User: The target is a bacterial sulfurtransferase whose site sets bulky, greasy tryptophans among charged and polar groups. How can a small helical binder cover the rings without stranding charges away from water?

Target: DLVVVESDEDVLLYETGHIPGAVKIDWHTDLNDPDQRDYIDGEAFAELLGSKGIGRETTVVVYGDKNNWWAAYALWVFSLFGHEDVRLLDGGRAKWIAEDRALTTDETVVTPAEYPVVDRIDTEIRAYKDD

Starting binder: SSRFEELVERLIRFFQNSGEGDGDRELVELFREIMRTLREMFENGEISLSEYRELQRKFARFFRAFASGDPAEAIEIFYNQ

Advisor: The starting design lays its second and third helices against target Trp69, Trp70, Tyr73 and Trp76, with salt bridges to target Arg37, Asp38, Asp90 and Asp122 around them. All structures and binding outcomes here are computed predictions, not measurements.

User: Each variant puts substitutions into the best design so far and is compared with it. How would the binder fare with Phe59Lys and Phe63Tyr?

Advisor: Likely worse. Phe59 rests on target Trp76, and Phe63 on target Trp69, Trp70 and Tyr73. The variant has no reliable pose. Burying a charge and a hydroxyl among those rings may be costly.

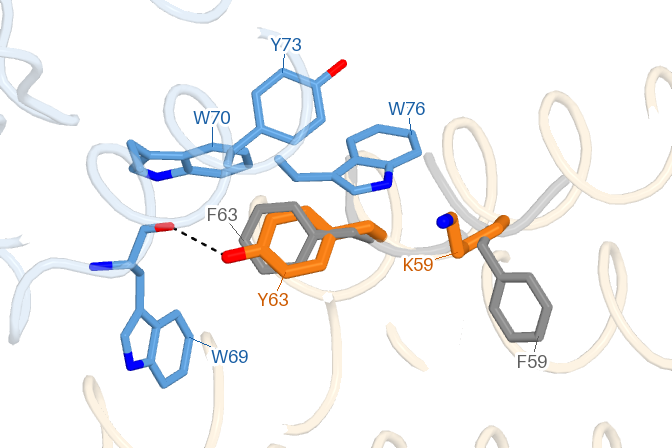
Phe59Lys and Phe63Tyr beside target Trp69, Trp70, Tyr73 and Trp76, with old side chains gray, new ones orange and target residues blue. Dashes in these pictures mark polar contacts in a single prediction; the text goes by what most predictions agree on, which may be fewer bonds.

User: Do Phe31Glu, Glu43Asn and Glu73Arg hurt binding?

Advisor: Yes, predicted binding suffers badly, and no clear pose emerges. Glu43 only grazes the target, but Phe31 covers target Ala72 and Trp76, a poor place for a carboxylate. Glu73Arg also turns a salt bridge with target Arg37 into possible repulsion.

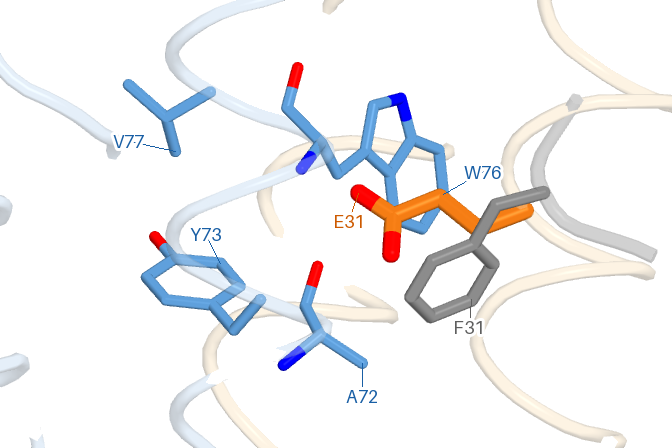
Phe31Glu, overlaid on the earlier pose, near target Ala72 and Trp76.

User: Do Gln56Met and Ala60Pro weaken the interaction?

Advisor: No, the modelled interaction tightens greatly, and both are carried forward. Gln56 lies against target Leu80; Met56 instead meets target Trp76 and Asp122, and its backbone hydrogen-bonds to target Tyr39. Pro60 keeps alanine's contact with that tyrosine and adds target Tyr73. More nonpolar surface against the rings plausibly helps, though the pose shifts and neither substitution can be credited alone.

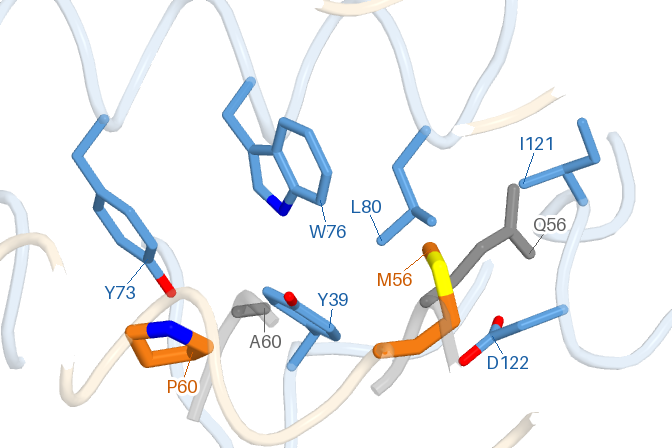
Gln56Met and Ala60Pro among target Tyr39, Tyr73, Trp76 and Asp122.

User: Do Glu43Arg and Tyr52Met leave the target more firmly bound?

Advisor: No, much less firmly, by prediction. Glu43 has no lasting contact, whereas Tyr52 sits against target Asp122 and Ile125. The variant's placement is uncertain, but a flexible methionine may be a poor replacement for that broad ring.

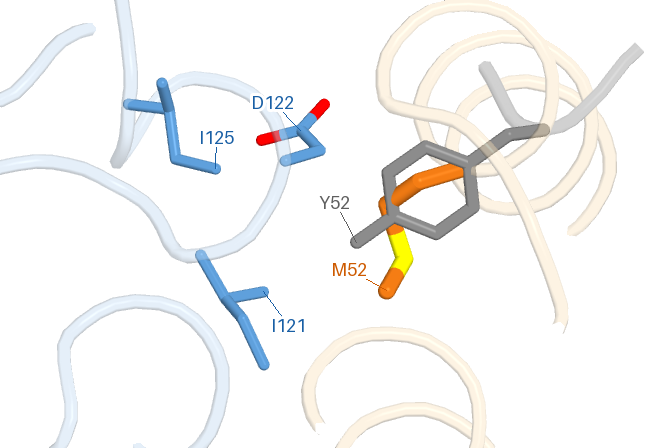
Tyr52Met near target Ile121, Asp122 and Ile125.

User: Does binding rise after Ile34Met and Arg64Val?

Advisor: No, it is predicted to fall sharply. Met34 keeps isoleucine's contact with target Trp76. Arg64 spans target Trp27 and Trp70, while the shorter valine touches only Trp27, so reach may matter. Binder Arg32 also loses hydrogen bonds to the target backbone.

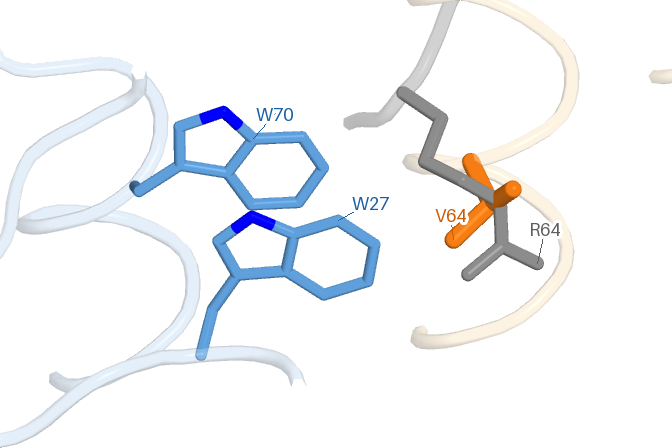
Arg64Val beside target Trp27 and Trp70.

User: How would Met35Ala with Phe59Met compare?

Advisor: Likely far worse. Met35 nestles among target Trp76, Ser79, Leu80 and Ile121, and alanine holds none of them, probably leaving a hollow. Met59 still touches target Trp76, though without a flat aromatic face.

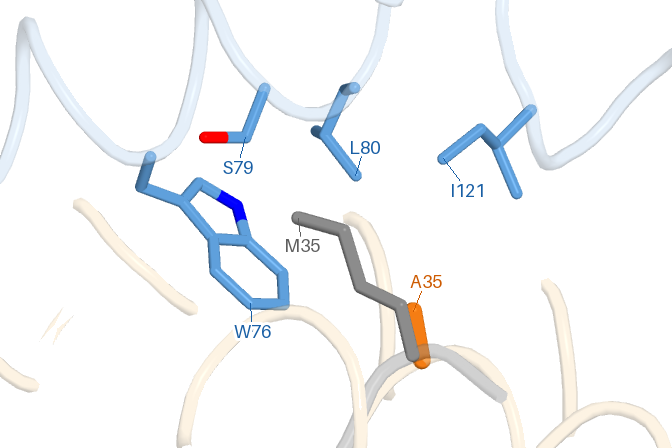
Met35Ala with target Trp76, Ser79, Leu80 and Ile121.

User: Is there any harm in Val28Ala and Ala67Thr?

Advisor: Yes, expected binding drops a long way. Position 28 still meets target Leu75, and position 67 still meets target Trp69 and Trp70, so these contacts explain little. Elsewhere, binder Phe63 comes off target Trp76. Less bulk at 28 or a hydroxyl at 67 could loosen the fit.

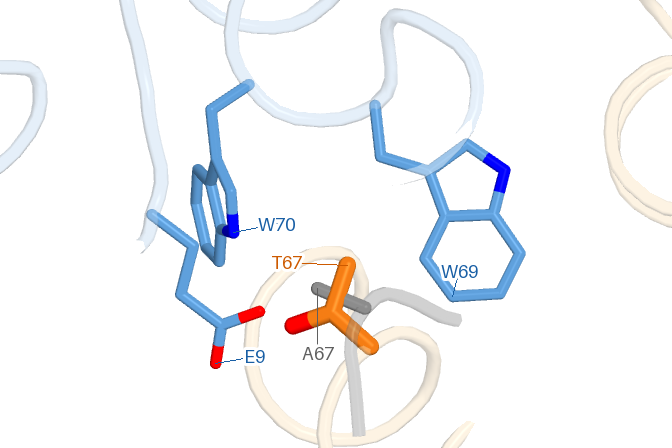
Ala67Thr near target Glu9, Trp69 and Trp70.

User: Would Val28Thr and Tyr52Ser loosen the complex?

Advisor: Yes, greatly, in the prediction, with no dependable pose. Threonine matches valine's shape but brings a hydroxyl toward target Leu75, and serine removes the ring lying on target Asp122 and Ile125. Both sacrifice nonpolar surface, a plausible cause.

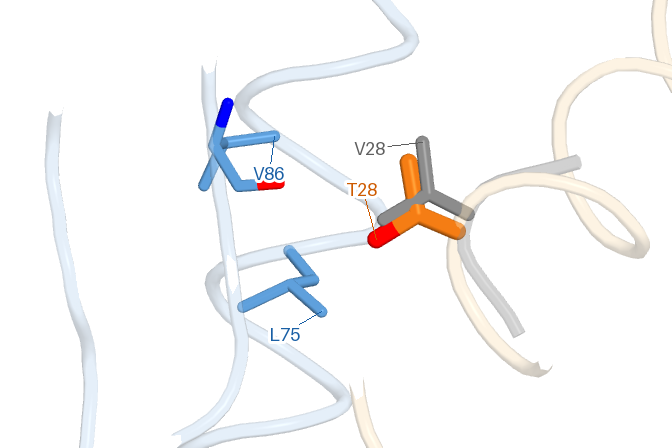
Val28Thr, overlaid on the earlier pose, beside target Leu75 and Val86.

User: Is the hold firmer with Arg39Pro and Phe66Met?

Advisor: No, the predicted hold is weaker. Binder Arg39 hydrogen-bonds to the backbone of target Ile121, pairs with target Glu124 and leans on target Ile125. Proline just brushes Ile125 and may strain the second helix. Met66 keeps phenylalanine's contact with target Trp69.

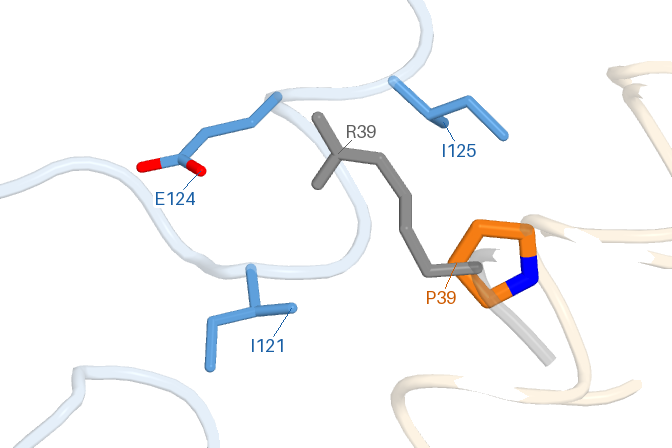
Arg39Pro near target Ile121, Glu124 and Ile125.

User: Does affinity go up with Asp24Tyr, Phe31Glu and Phe59Trp?

Advisor: No, computed affinity falls steeply. Asp24 touches target Leu88; Tyr24 adds target Asn68 and hydrogen bonds to Asp90 and Gly91. Trp59 adds target Tyr73 to Trp76. But Glu31 loses target Leu75 and puts a charge against Trp76, which may outweigh the extra contacts.

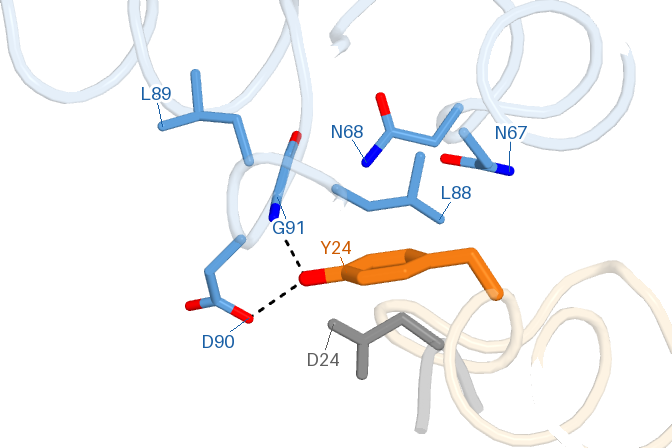
Asp24Tyr, with the old binder overlaid on the new pose, near target Asn68, Leu88, Asp90 and Gly91.

User: Where would Phe15Met, Asp24Pro and Arg53Lys leave the binder?

Advisor: Likely worse off, in a shifted pose. Met15 gives up phenylalanine's contacts with target Trp69 and Ala72, and Pro24 moves from target Leu88 to Asn67 and Asn68. Lys53 touches target Ile125 but lacks arginine's hydrogen bond to the Asp122 backbone. Lost anchoring at either end could be responsible.

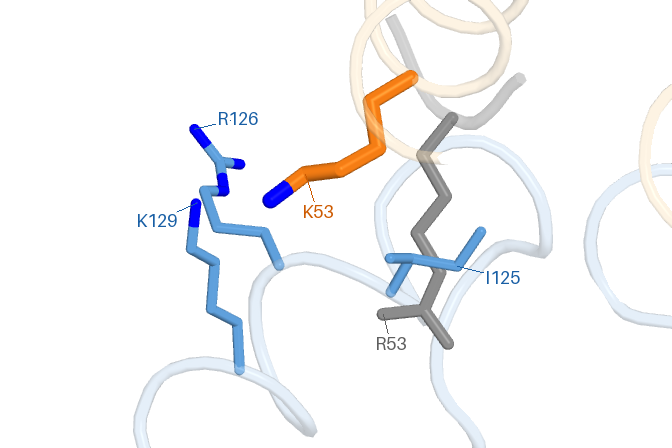
Arg53Lys, with the old binder overlaid on the new pose, near target Ile125, Arg126 and Lys129.

User: Would Arg39Lys and Phe59Tyr cost any binding?

Advisor: Yes, a great deal is the prediction, and the pose is unresolved. Lysine keeps the charge but may not bridge target Ile121 and Glu124 as arginine's forked tip does. Tyrosine adds a hydroxyl near target Trp76, where it might lack a partner.

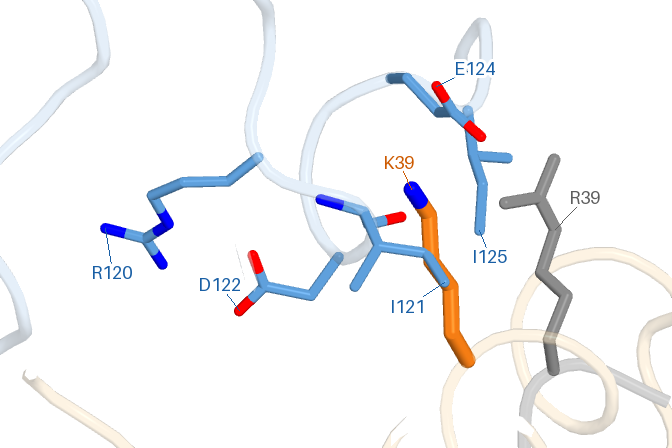
Arg39Lys, overlaid on the earlier pose, near target Ile121, Glu124 and Ile125.

User: Is the interaction weakened by Tyr52Leu and Arg64Ser?

Advisor: Yes, the modelled interaction is far weaker, without a trustworthy pose. Leucine lacks the ring that meets target Asp122 and Ile125, and serine is probably too short to span target Trp27 and Trp70.

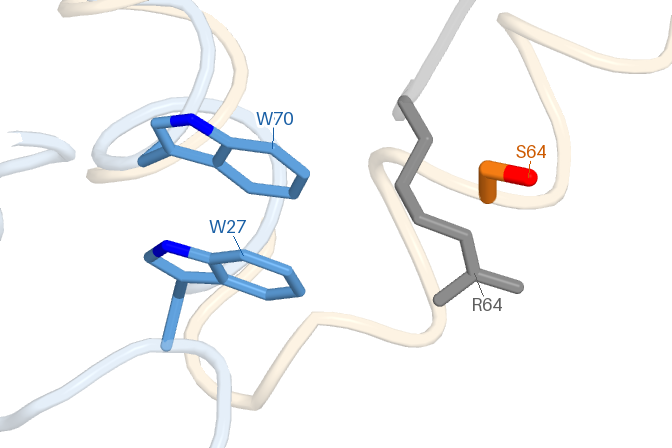
Arg64Ser beside target Trp27 and Trp70.

User: Is the target held more firmly with Phe31Leu and Ala67Val?

Advisor: Yes, more firmly in the prediction, so both join the best design so far. Leu31 stays on target Trp76 and trades Leu75 for Ala72. Val67 keeps target Trp69 and Trp70 and reaches Glu9, while binder Asp24 gains hydrogen bonds to target Asn68 and Gly91. Valine resembles the earlier threonine without its hydroxyl, suggesting a nonpolar preference, though the accompanying substitutions differ.

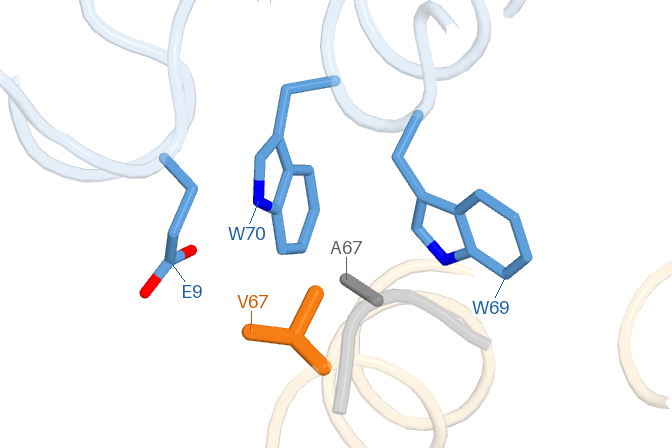
Ala67Val with target Glu9, Trp69 and Trp70.

User: Does binding increase after Leu31Val and Arg64Ala?

Advisor: No, predicted binding falls heavily. Val31 keeps target Trp76 but loses Ala72. Arg64 rests on target Trp27 in this design, whereas alanine touches Trp70 instead. Both side chains are shorter and probably fill their spaces less well.

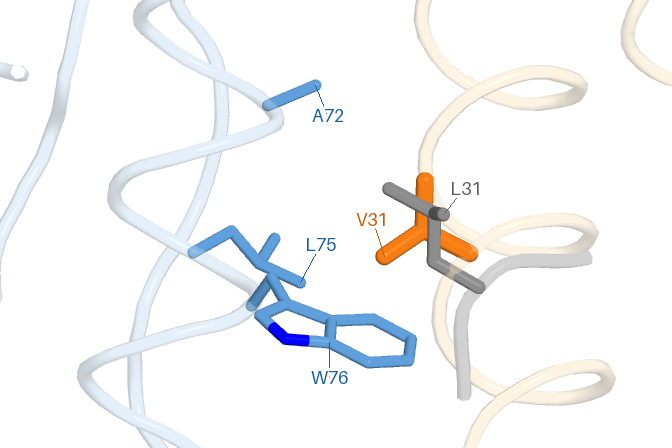
Leu31Val near target Ala72, Leu75 and Trp76.

User: How would the binder do with Arg39Trp and Phe59Tyr?

Advisor: Likely much worse, with no settled pose. Tryptophan cannot replace arginine's salt bridge to target Glu124, and Tyr59 again brings a hydroxyl toward target Trp76. Both variants containing Tyr59 also remove binder Arg39, so the effects remain entangled.

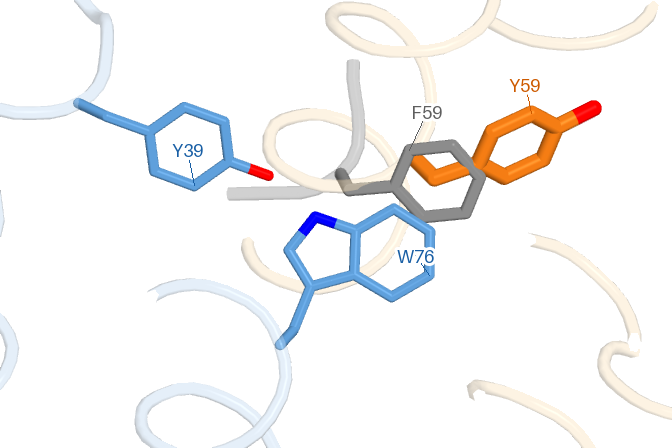
Phe59Tyr beside target Tyr39 and Trp76.

User: Do Leu38Met, Phe42Leu and Phe62Leu impair binding?

Advisor: No, they are predicted to help, and all are kept. None of the old side chains has a steady target contact. Now Leu42 meets target Tyr128, Met38 skims target Trp76, and Leu62 stays clear. Binder Ser48 also gains target Lys129 and Asp130. Repacking within the binder may let it settle against this loop.

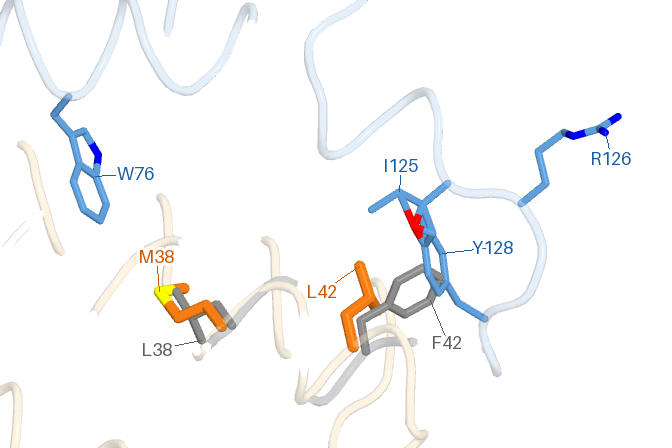
Phe42Leu and Leu38Met near target Trp76, Ile125 and Tyr128.

User: Do Arg57Tyr and Phe59Leu weaken the complex?

Advisor: Yes, substantially, according to the prediction. Tyr57 presses on target Arg37 and Asp38, which arginine only grazes, and Leu59 still meets target Trp76. Yet binder Leu42 and Ser48 lose the loop from target Tyr128 to Asp130, so the local changes may disturb the distant fit.

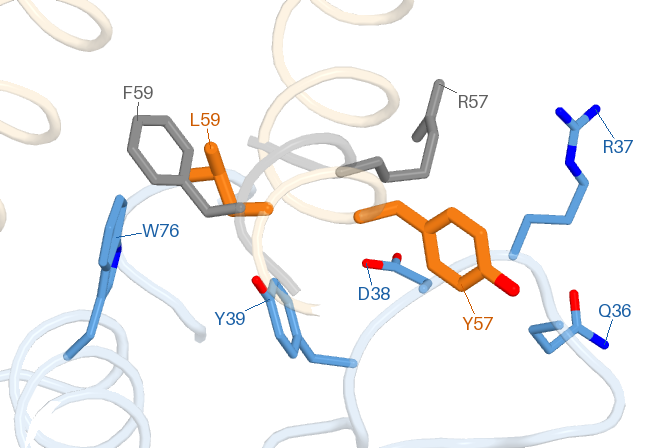
Arg57Tyr and Phe59Leu with target Arg37, Asp38 and Trp76.

User: Do Arg32Leu, Glu43Arg and Leu49Arg give a firmer grip?

Advisor: No, the expected grip is far looser. Leu32 touches target Leu88 but cannot make arginine's hydrogen bond to the Val86 backbone. Arg43 loses a faint contact with target Tyr128, and Arg49 loses the backbone hydrogen bond to target Lys129. The pose shifts, and binder Phe14 and Phe15 leave target Trp69, which probably compounds the losses.

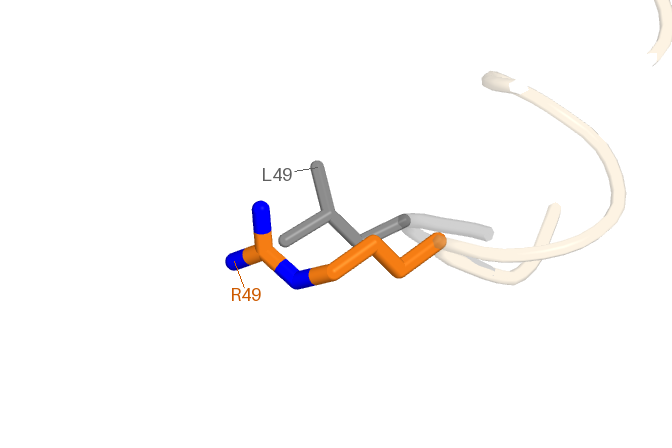
Leu49Arg, with the old binder overlaid on the new pose and no target residue close enough to draw.

User: Which design is best overall?

Advisor: The one carrying Phe31Leu, Leu38Met, Phe42Leu, Gln56Met, Ala60Pro, Phe62Leu and Ala67Val. It is predicted to bind far better than the start, with a confidently modelled interface.

Final binder: SSRFEELVERLIRFFQNSGEGDGDRELVELLREIMRTMREMLENGEISLSEYRELMRKFPRLFRAFVSGDPAEAIEIFYNQ

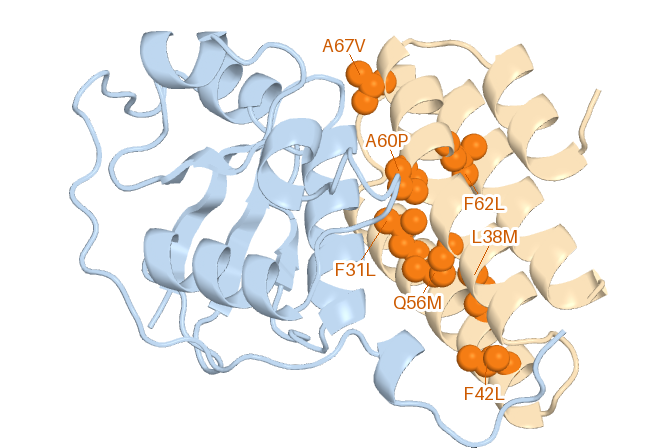
The whole final complex, with the target pale blue, the binder pale orange and side chains that differ from the start as orange spheres.

User: What does this target want from a binder?

Advisor: The predictions favor a close nonpolar cover over its aromatic rings, though every variant combines substitutions, so individual preferences are inferences. Around target Trp76, they favor leucine at binder position 31, methionine at 35 and 56, and phenylalanine at 59. Pro60 fits against target Tyr39 and Tyr73. Binder Phe14, Phe15, Phe63, Phe66 and Val67 surround target Trp69, and Val28 covers target Leu75 and Leu88.

Toward the rim, they favor the ring of binder Tyr52, long arginines at 32, 39, 53 and 64, and Asp24 for hydrogen bonding. Binder Leu42, Ser48 and Leu49 engage the target loop beginning at Tyr128.

They disfavor charge at 31 or 59, shrinking 28, 35, 52 or 64, and probably hydroxyls in the nonpolar center. Every replacement of Phe59 appears in a variant predicted to bind worse, and extra contacts at the edge are no reason to give up a snug fit on the tryptophans.